# Mutating a minibinder against a MarR family regulator

The target is an EPS-associated transcriptional regulator of the MarR family, from Pseudomonadota.

Target sequence: MTGQEIQLRTLKLLEQNPHLSQRELSAELGVSLGKAHYVLKALVNMGWVKLDNFRRSDHKLGYAYLLTAKGIAEKADITVRFLARKQLEYEALREEIEQLKAEVSGVAGKSGRR

Starting binder: DEEEEKELEEVAKQLYPKILKQLKSQAKAKGVDEDKAADIFKKLWNKWLKGNPAAALTRIDAMIVTFSEALDKIAKLQ

Backbone model:
Amino acid sequence: MTGQEIQLRTLKLLEQNPHLSQRELSAELGVSLGKAHYVLKALVNMGWVKLDNFRRSDHKLGYAYLLTAKGIAEKADITVRFLARKQLEYEALREEIEQLKAEVSGVAGKSGRR
Amino acid sequence: DEEEEKELEEVAKQLYPKILKQLKSQAKAKGVDEDKAADIFKKLWNKWLKGNPAAALTRIDAMIVTFSEALDKIAKLQ
Repeated sequence: MTGQEIQLRTLKLLEQNPHLSQRELSAELGVSLGKAHYVLKALVNMGWVKLDNFRRSDHKLGYAYLLTAKGIAEKADITVRFLARKQLEYEALREEIEQLKAEVSGVAGKSGRR
Repeated sequence: DEEEEKELEEVAKQLYPKILKQLKSQAKAKGVDEDKAADIFKKLWNKWLKGNPAAALTRIDAMIVTFSEALDKIAKLQ
């Protein structure tokens, strides 16, 4: 999983759950807790995400990871590039499969004529 | 705020040609007229962006998927 893929998945998870803990993020991404912490810290440092602290009704301190306008913009850019790359990979794989099918059909079919 | 909206509108303008290139490639692969596909996408894009650039950019994957599904329907009618 690339660094941009980790960033994209993290931003999507935070959009769905701004209160996501680092432990929950670690589990969702399938990465170590230290890696999840590093990713979140990097997103905050880059200004893509802001950490908002608030007081909960039970008087405990709460937090939320909120995407900034820059984060929304960067997420959109990564999404477009990721989908474009995946489309190219799909087209290349489709062509390779068609070539293999033609080789198998041509060898087997033409060799076994009739 | 208003500055953030203008920034996001500018980002959308920069992304539009990248997305259009991707979708025209999909149209070609599906046997759909690329110019017709571009025309349809332009109208959809302007409609979605017009009201709220932040919301449109947040949903950009949904917009791309929706259009790809529309291309499939157009291809079946040919």

Every structure here is predicted, and every effect on binding is a computational judgment of the modelled interface, not a measurement.

## L8->M/V11->F

Variant L8->M/V11->F behaves as a weaker binder in the prediction than the starting design, our first template. Both positions are in binder helix 1 and keep their partners: residue 8 rests on target A69 and I72, and residue 11 on target A73. The contacts don't explain the loss, though phenylalanine may be too bulky here, or methionine too flexible.

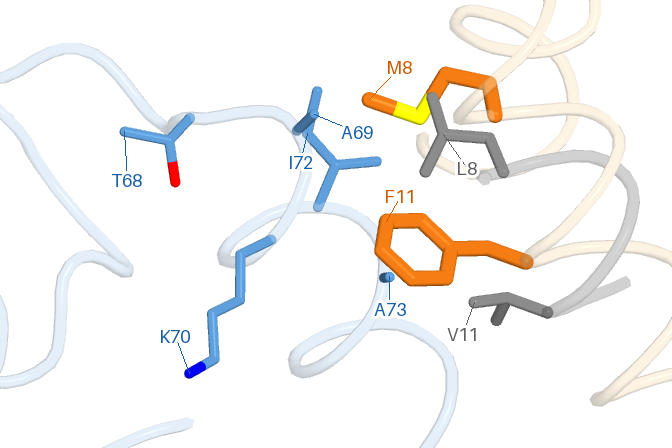
L8->M/V11->F near target A69, I72 and A73, with old side chains in gray, new ones in orange and target residues in blue. In every panel, a dashed line is a polar contact in that particular model; some don't hold up in repeat predictions, and the text doesn't count them.

## D61->P

From what the model says, D61->P likely diminishes binding severely. In the template, D61 on binder helix 3 forms a salt bridge with target K12, whereas the variant has no reliable docked position. Proline removes the charge and disrupts helical hydrogen bonding, and either could be responsible.

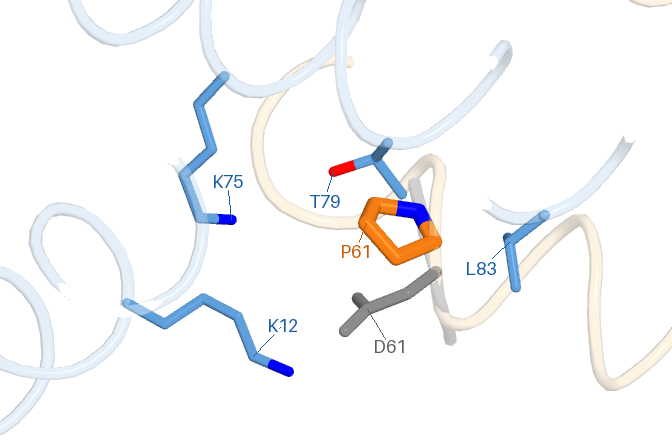
D61->P with target K12, K75, T79 and L83.

## I64->V/L71->M

Our calculations indicate that I64->V/L71->M disfavors complex formation. Both sites are on binder helix 3. The smaller valine still meets target L83, as isoleucine does, and residue 71 has no consistent target contact before or after. These contacts don't reveal which mutation is costly, or why.

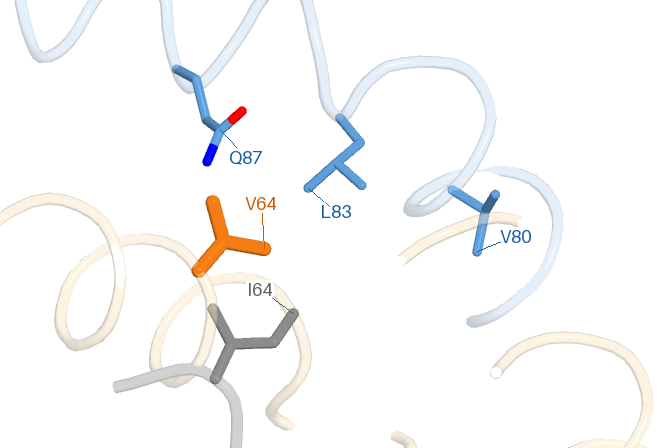
I64->V beside target V80, L83 and Q87.

## L8->P

With L8->P, the predicted association seems to deteriorate sharply. Binder L8 covers target A69 and I72, but with proline the model cannot settle on a complex. The mutation probably both shrinks a hydrophobic contact and distorts helix 1.

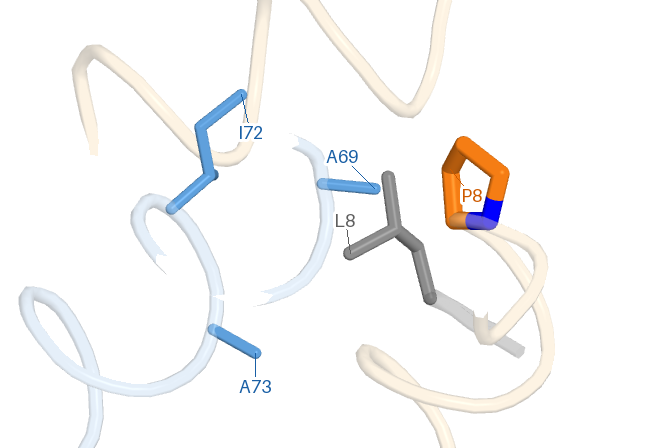
L8->P near target A69, I72 and A73.

## D61->M

Variant D61->M is predicted to be a badly compromised binder. The salt bridge to target K12 is no longer possible, and the docking becomes uncertain. Methionine is comfortable in helices, so this result suggests that the acidic group itself matters at binder position 61 in this template.

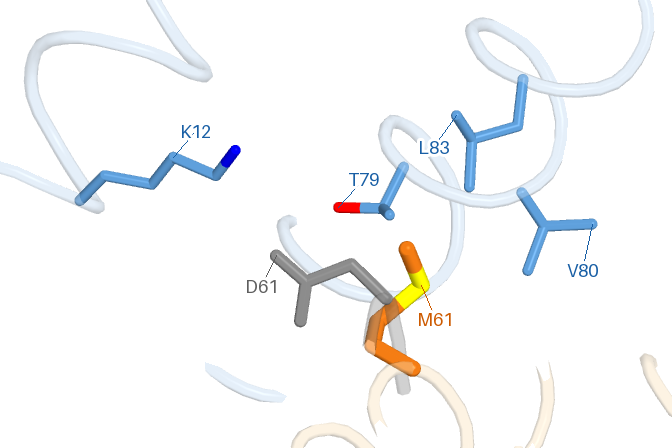
D61->M laid onto the template's pose, with target K12, T79, V80 and L83.

## L57->I

According to the model, L57->I likely weakens binding a great deal. L57, on binder helix 3, nestles against target I72 and A76, while its isomer yields no trustworthy arrangement of the two proteins. Isoleucine branches closer to the backbone, so this spot appears to demand a particular shape as well as hydrophobicity.

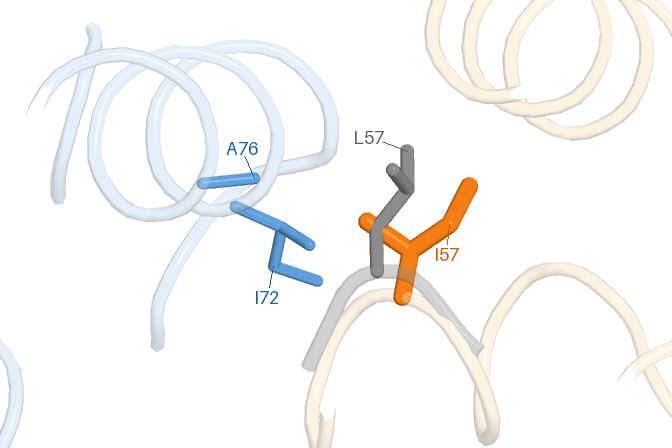
L57->I facing target I72 and A76.

## L57->K

The calculations indicate that L57->K strongly disfavors the complex. Again, leucine's fit against target I72 and A76 gives way to an unresolved binding mode. Lysine lacks leucine's branched tip and brings a charge to a nonpolar patch, which is probably expensive.

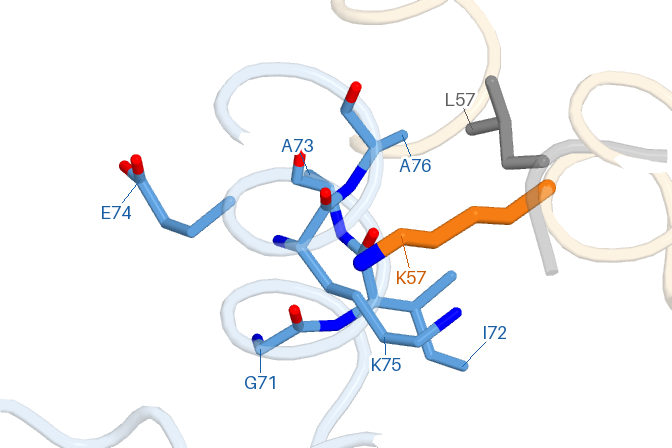
L57->K laid onto the template's pose, with the target stretch from G71 to A76.

## L8->Q/L15->M

With L8->Q/L15->M, the modelled association seems to fall apart. In the template, these helix 1 leucines contact target A69 and I72 (from L8) and target A76 and D77 (from L15). The variant cannot be placed with confidence. Polar glutamine on a hydrophobic patch is a plausible cause, but methionine may contribute too.

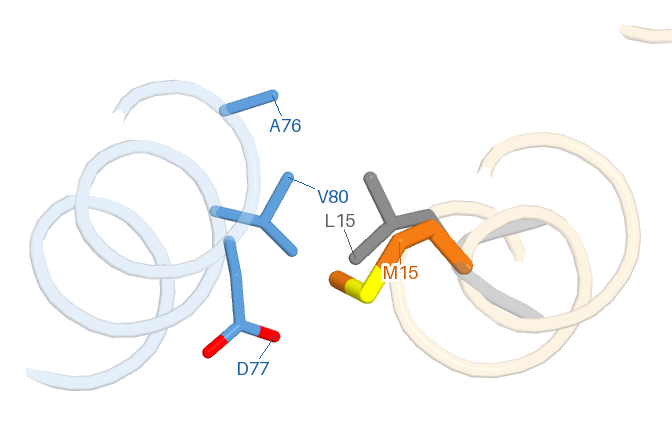
L15->M laid onto the template's pose, with target A76, D77 and V80.

## L57->F/I60->Y

Variant L57->F/I60->Y behaves as a far poorer binder in the model. Binder L57 and I60 flank target A76, with L57 also reaching target I72 and I60 reaching target T79. With two aromatic rings in their place, no dependable complex emerges. Crowding seems likely, though neither ring can be blamed individually.

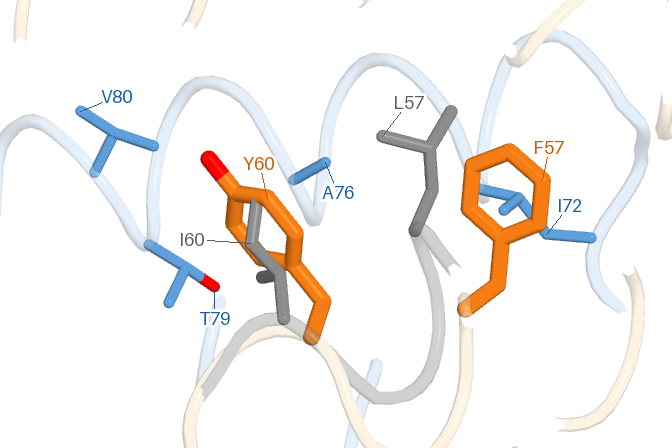
L57->F/I60->Y with target I72, A76, T79 and V80.

## A54->R

From what the model says, A54->R likely enhances binding. Alanine, on binder helix 3, only grazes target I72. Arginine lies against that residue and hydrogen bonds to the backbone of target L67, in a strand. Its length probably explains the gain, offering a hydrocarbon stem for packing and a polar tip for the backbone. This variant becomes the template.

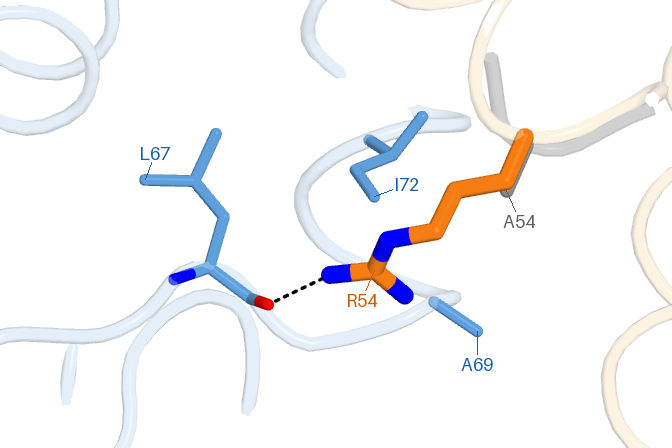
A54->R near target L67, A69 and I72.

## Q22->R

Our calculations indicate that Q22->R works against complex formation. In the new template, Q22 on binder helix 1 touches target A84. Arginine instead leans on target V80 and R81, and binder Q26 loses its contact with target Q87. Placing a positive charge beside R81 may be the problem, so we keep glutamine.

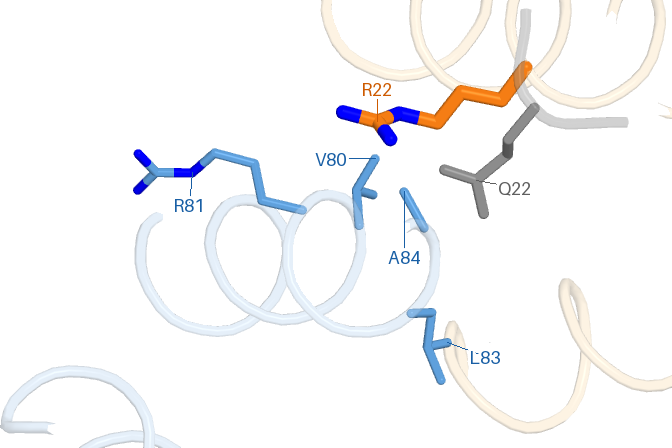
Q22->R among target V80, R81, L83 and A84.

## E7->V/I64->V

With E7->V/I64->V, the computed association seems to deteriorate badly. Binder E7, in helix 1, brushes target A69 and K70, while valine makes no lasting contact. At binder position 64, valine keeps target L83 but loses V80. Thinner packing could matter, as could removing a helix-friendly acid near K70, but the pair doesn't separate these ideas.

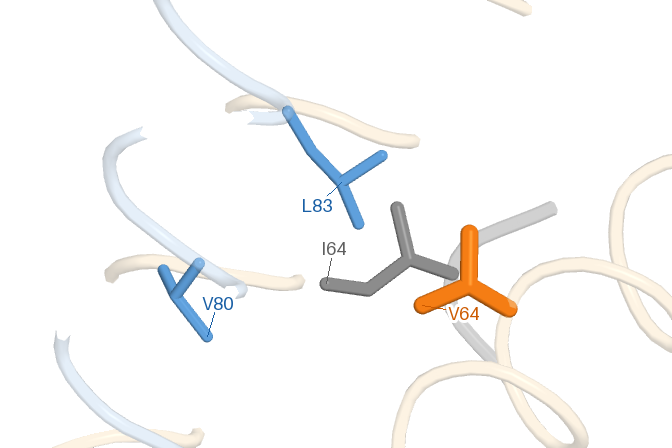
I64->V beside target V80 and L83.

## Q26->V

Variant Q26->V is predicted to be an improved binder. Glutamine at this helix 1 position touches target Q87, and valine touches both Q87 and A84. A compact nonpolar side chain plausibly suits the small alanine surface.

The rest of the helix changes its contacts too. Binder Q22 trades target A84 for R81, and binder A29 and K30 both reach target E91. Further back, binder E4 lets go of target A69, and binder L15 of target A76. The benefit may partly come from this reseating. The template now carries A54->R/Q26->V.

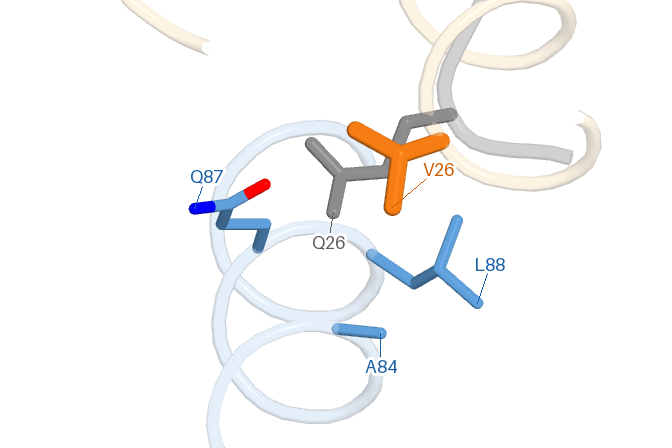
Q26->V with target A84, Q87 and L88, the old binder laid onto the new pose.

## I64->V

Going by the model, I64->V alone likely has little effect on binding. Valine keeps both of isoleucine's partners, target V80 and L83, and binder L23 gains a contact with V80. This casts suspicion on L71->M and E7->V in the earlier pairs, although those were made on different templates. With no clear gain, the template stays as it is.

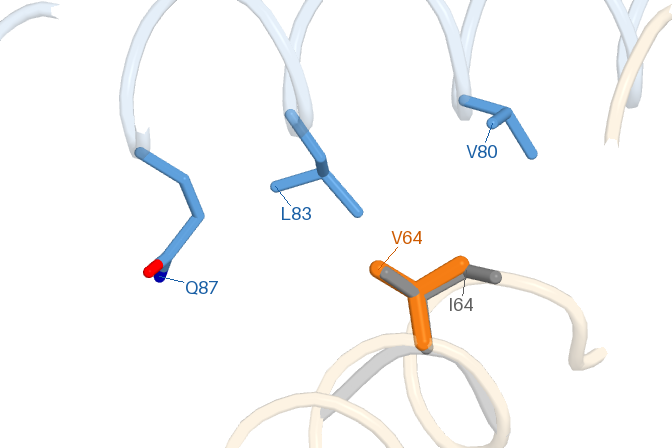
I64->V against target V80, L83 and Q87.

## A29->G

The calculations indicate that A29->G disfavors binding. Binder A29, in helix 1, rests against target E91, whereas glycine only skims target L88 and E91. Removing the methyl group probably costs both packing and helix stability, so alanine stays.

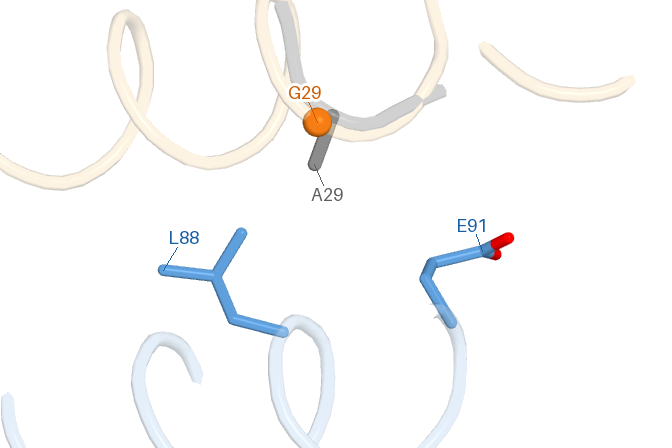
A29->G near target L88 and E91.

## L15->A/I64->F

With L15->A/I64->F, the predicted association seems to hold at about the template's level. Binder L15 contacts target A73 and D77 in this template, and alanine no longer reliably reaches the target. At binder position 64, phenylalanine keeps target L83 and swaps V80 for A84.

Elsewhere, binder K18 gains a salt bridge to target E74 and a contact with D77, binder L23 meets target V80, and binder V26 loses target Q87. Gains and losses may be cancelling. Neither mutation is kept from this variant.

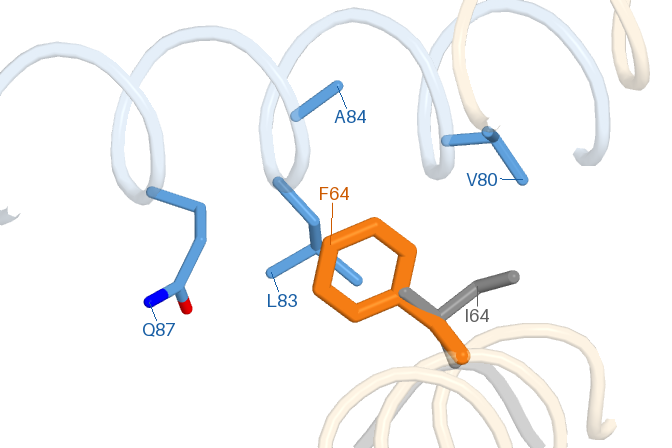
I64->F with target V80, L83, A84 and Q87.

## V11->L/I64->F

Variant V11->L/I64->F behaves as a better binder in the prediction and becomes the template. Binder L11 covers target A69 and A73, as valine does, while F64 again moves from target V80 and L83 to L83 and A84. New contacts join binder Q22 to target V80, binder K30 to target Q87, and binder L57 to target A76.

Leucine may fill the space over the two alanines better, and it favors a helix more than valine does. The ring may add useful hydrophobic surface. Neither mutation is tested alone, so the credit belongs to the pair.

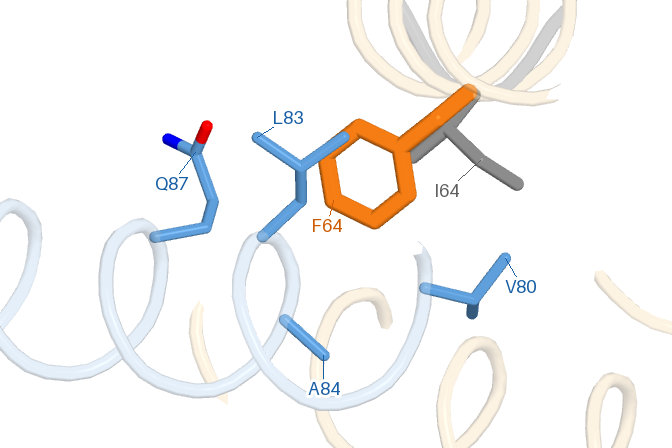
I64->F alongside target V80, L83, A84 and Q87.

## What this target wants from a binder

The best design carries V11->L/Q26->V/A54->R/I64->F. It is predicted to bind far better than the starting design, with a confidently modelled interface.

Final binder: DEEEEKELEELAKQLYPKILKQLKSVAKAKGVDEDKAADIFKKLWNKWLKGNPRAALTRIDAMFVTFSEALDKIAKLQ

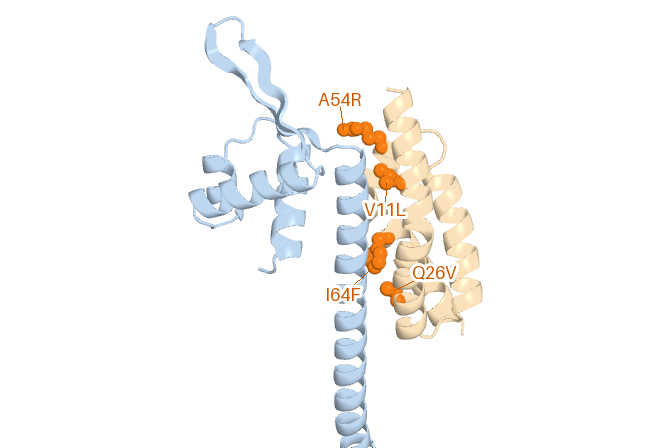
The final complex, with the target in pale blue, the binder in pale orange and side chains that differ from the start as orange spheres.

The predictions favor two binder helices laid along the target's helical surface from A69 to E91, with a mostly nonpolar center. On helix 1, binder L8 and L11 cover target A69, I72 and A73, L15 spans target A73 and D77, and I19 meets target V80. Further along, the model prefers neutral glutamine to arginine at 22, compact valine at 26 and alanine over glycine at 29. Binder K30 finishes this run with a salt bridge to target E91, although binder D72 brings a like charge close to that same glutamate.

On helix 3, the predictions favor a long arginine at 54 against target I72. Its hydrogen bond to the target's L67 backbone is absent from the final model, so the packing appears to be the more durable feature. Position 57 looks especially strict, favoring leucine against target I72 and A76, while binder I60 covers target A76, T79 and V80. Position 64, facing target L83, accepts nonpolar side chains from valine to phenylalanine. Aspartate is worth keeping at 61, since both replacements are predicted to be very damaging, even though its early salt bridge to target K12 is not seen in the final model.

The predictions argue against proline or glycine at the helical contact sites tested, charged or polar replacements for the contact leucines, paired aromatic rings at 57 and 60, and extra positive charge beside target R81.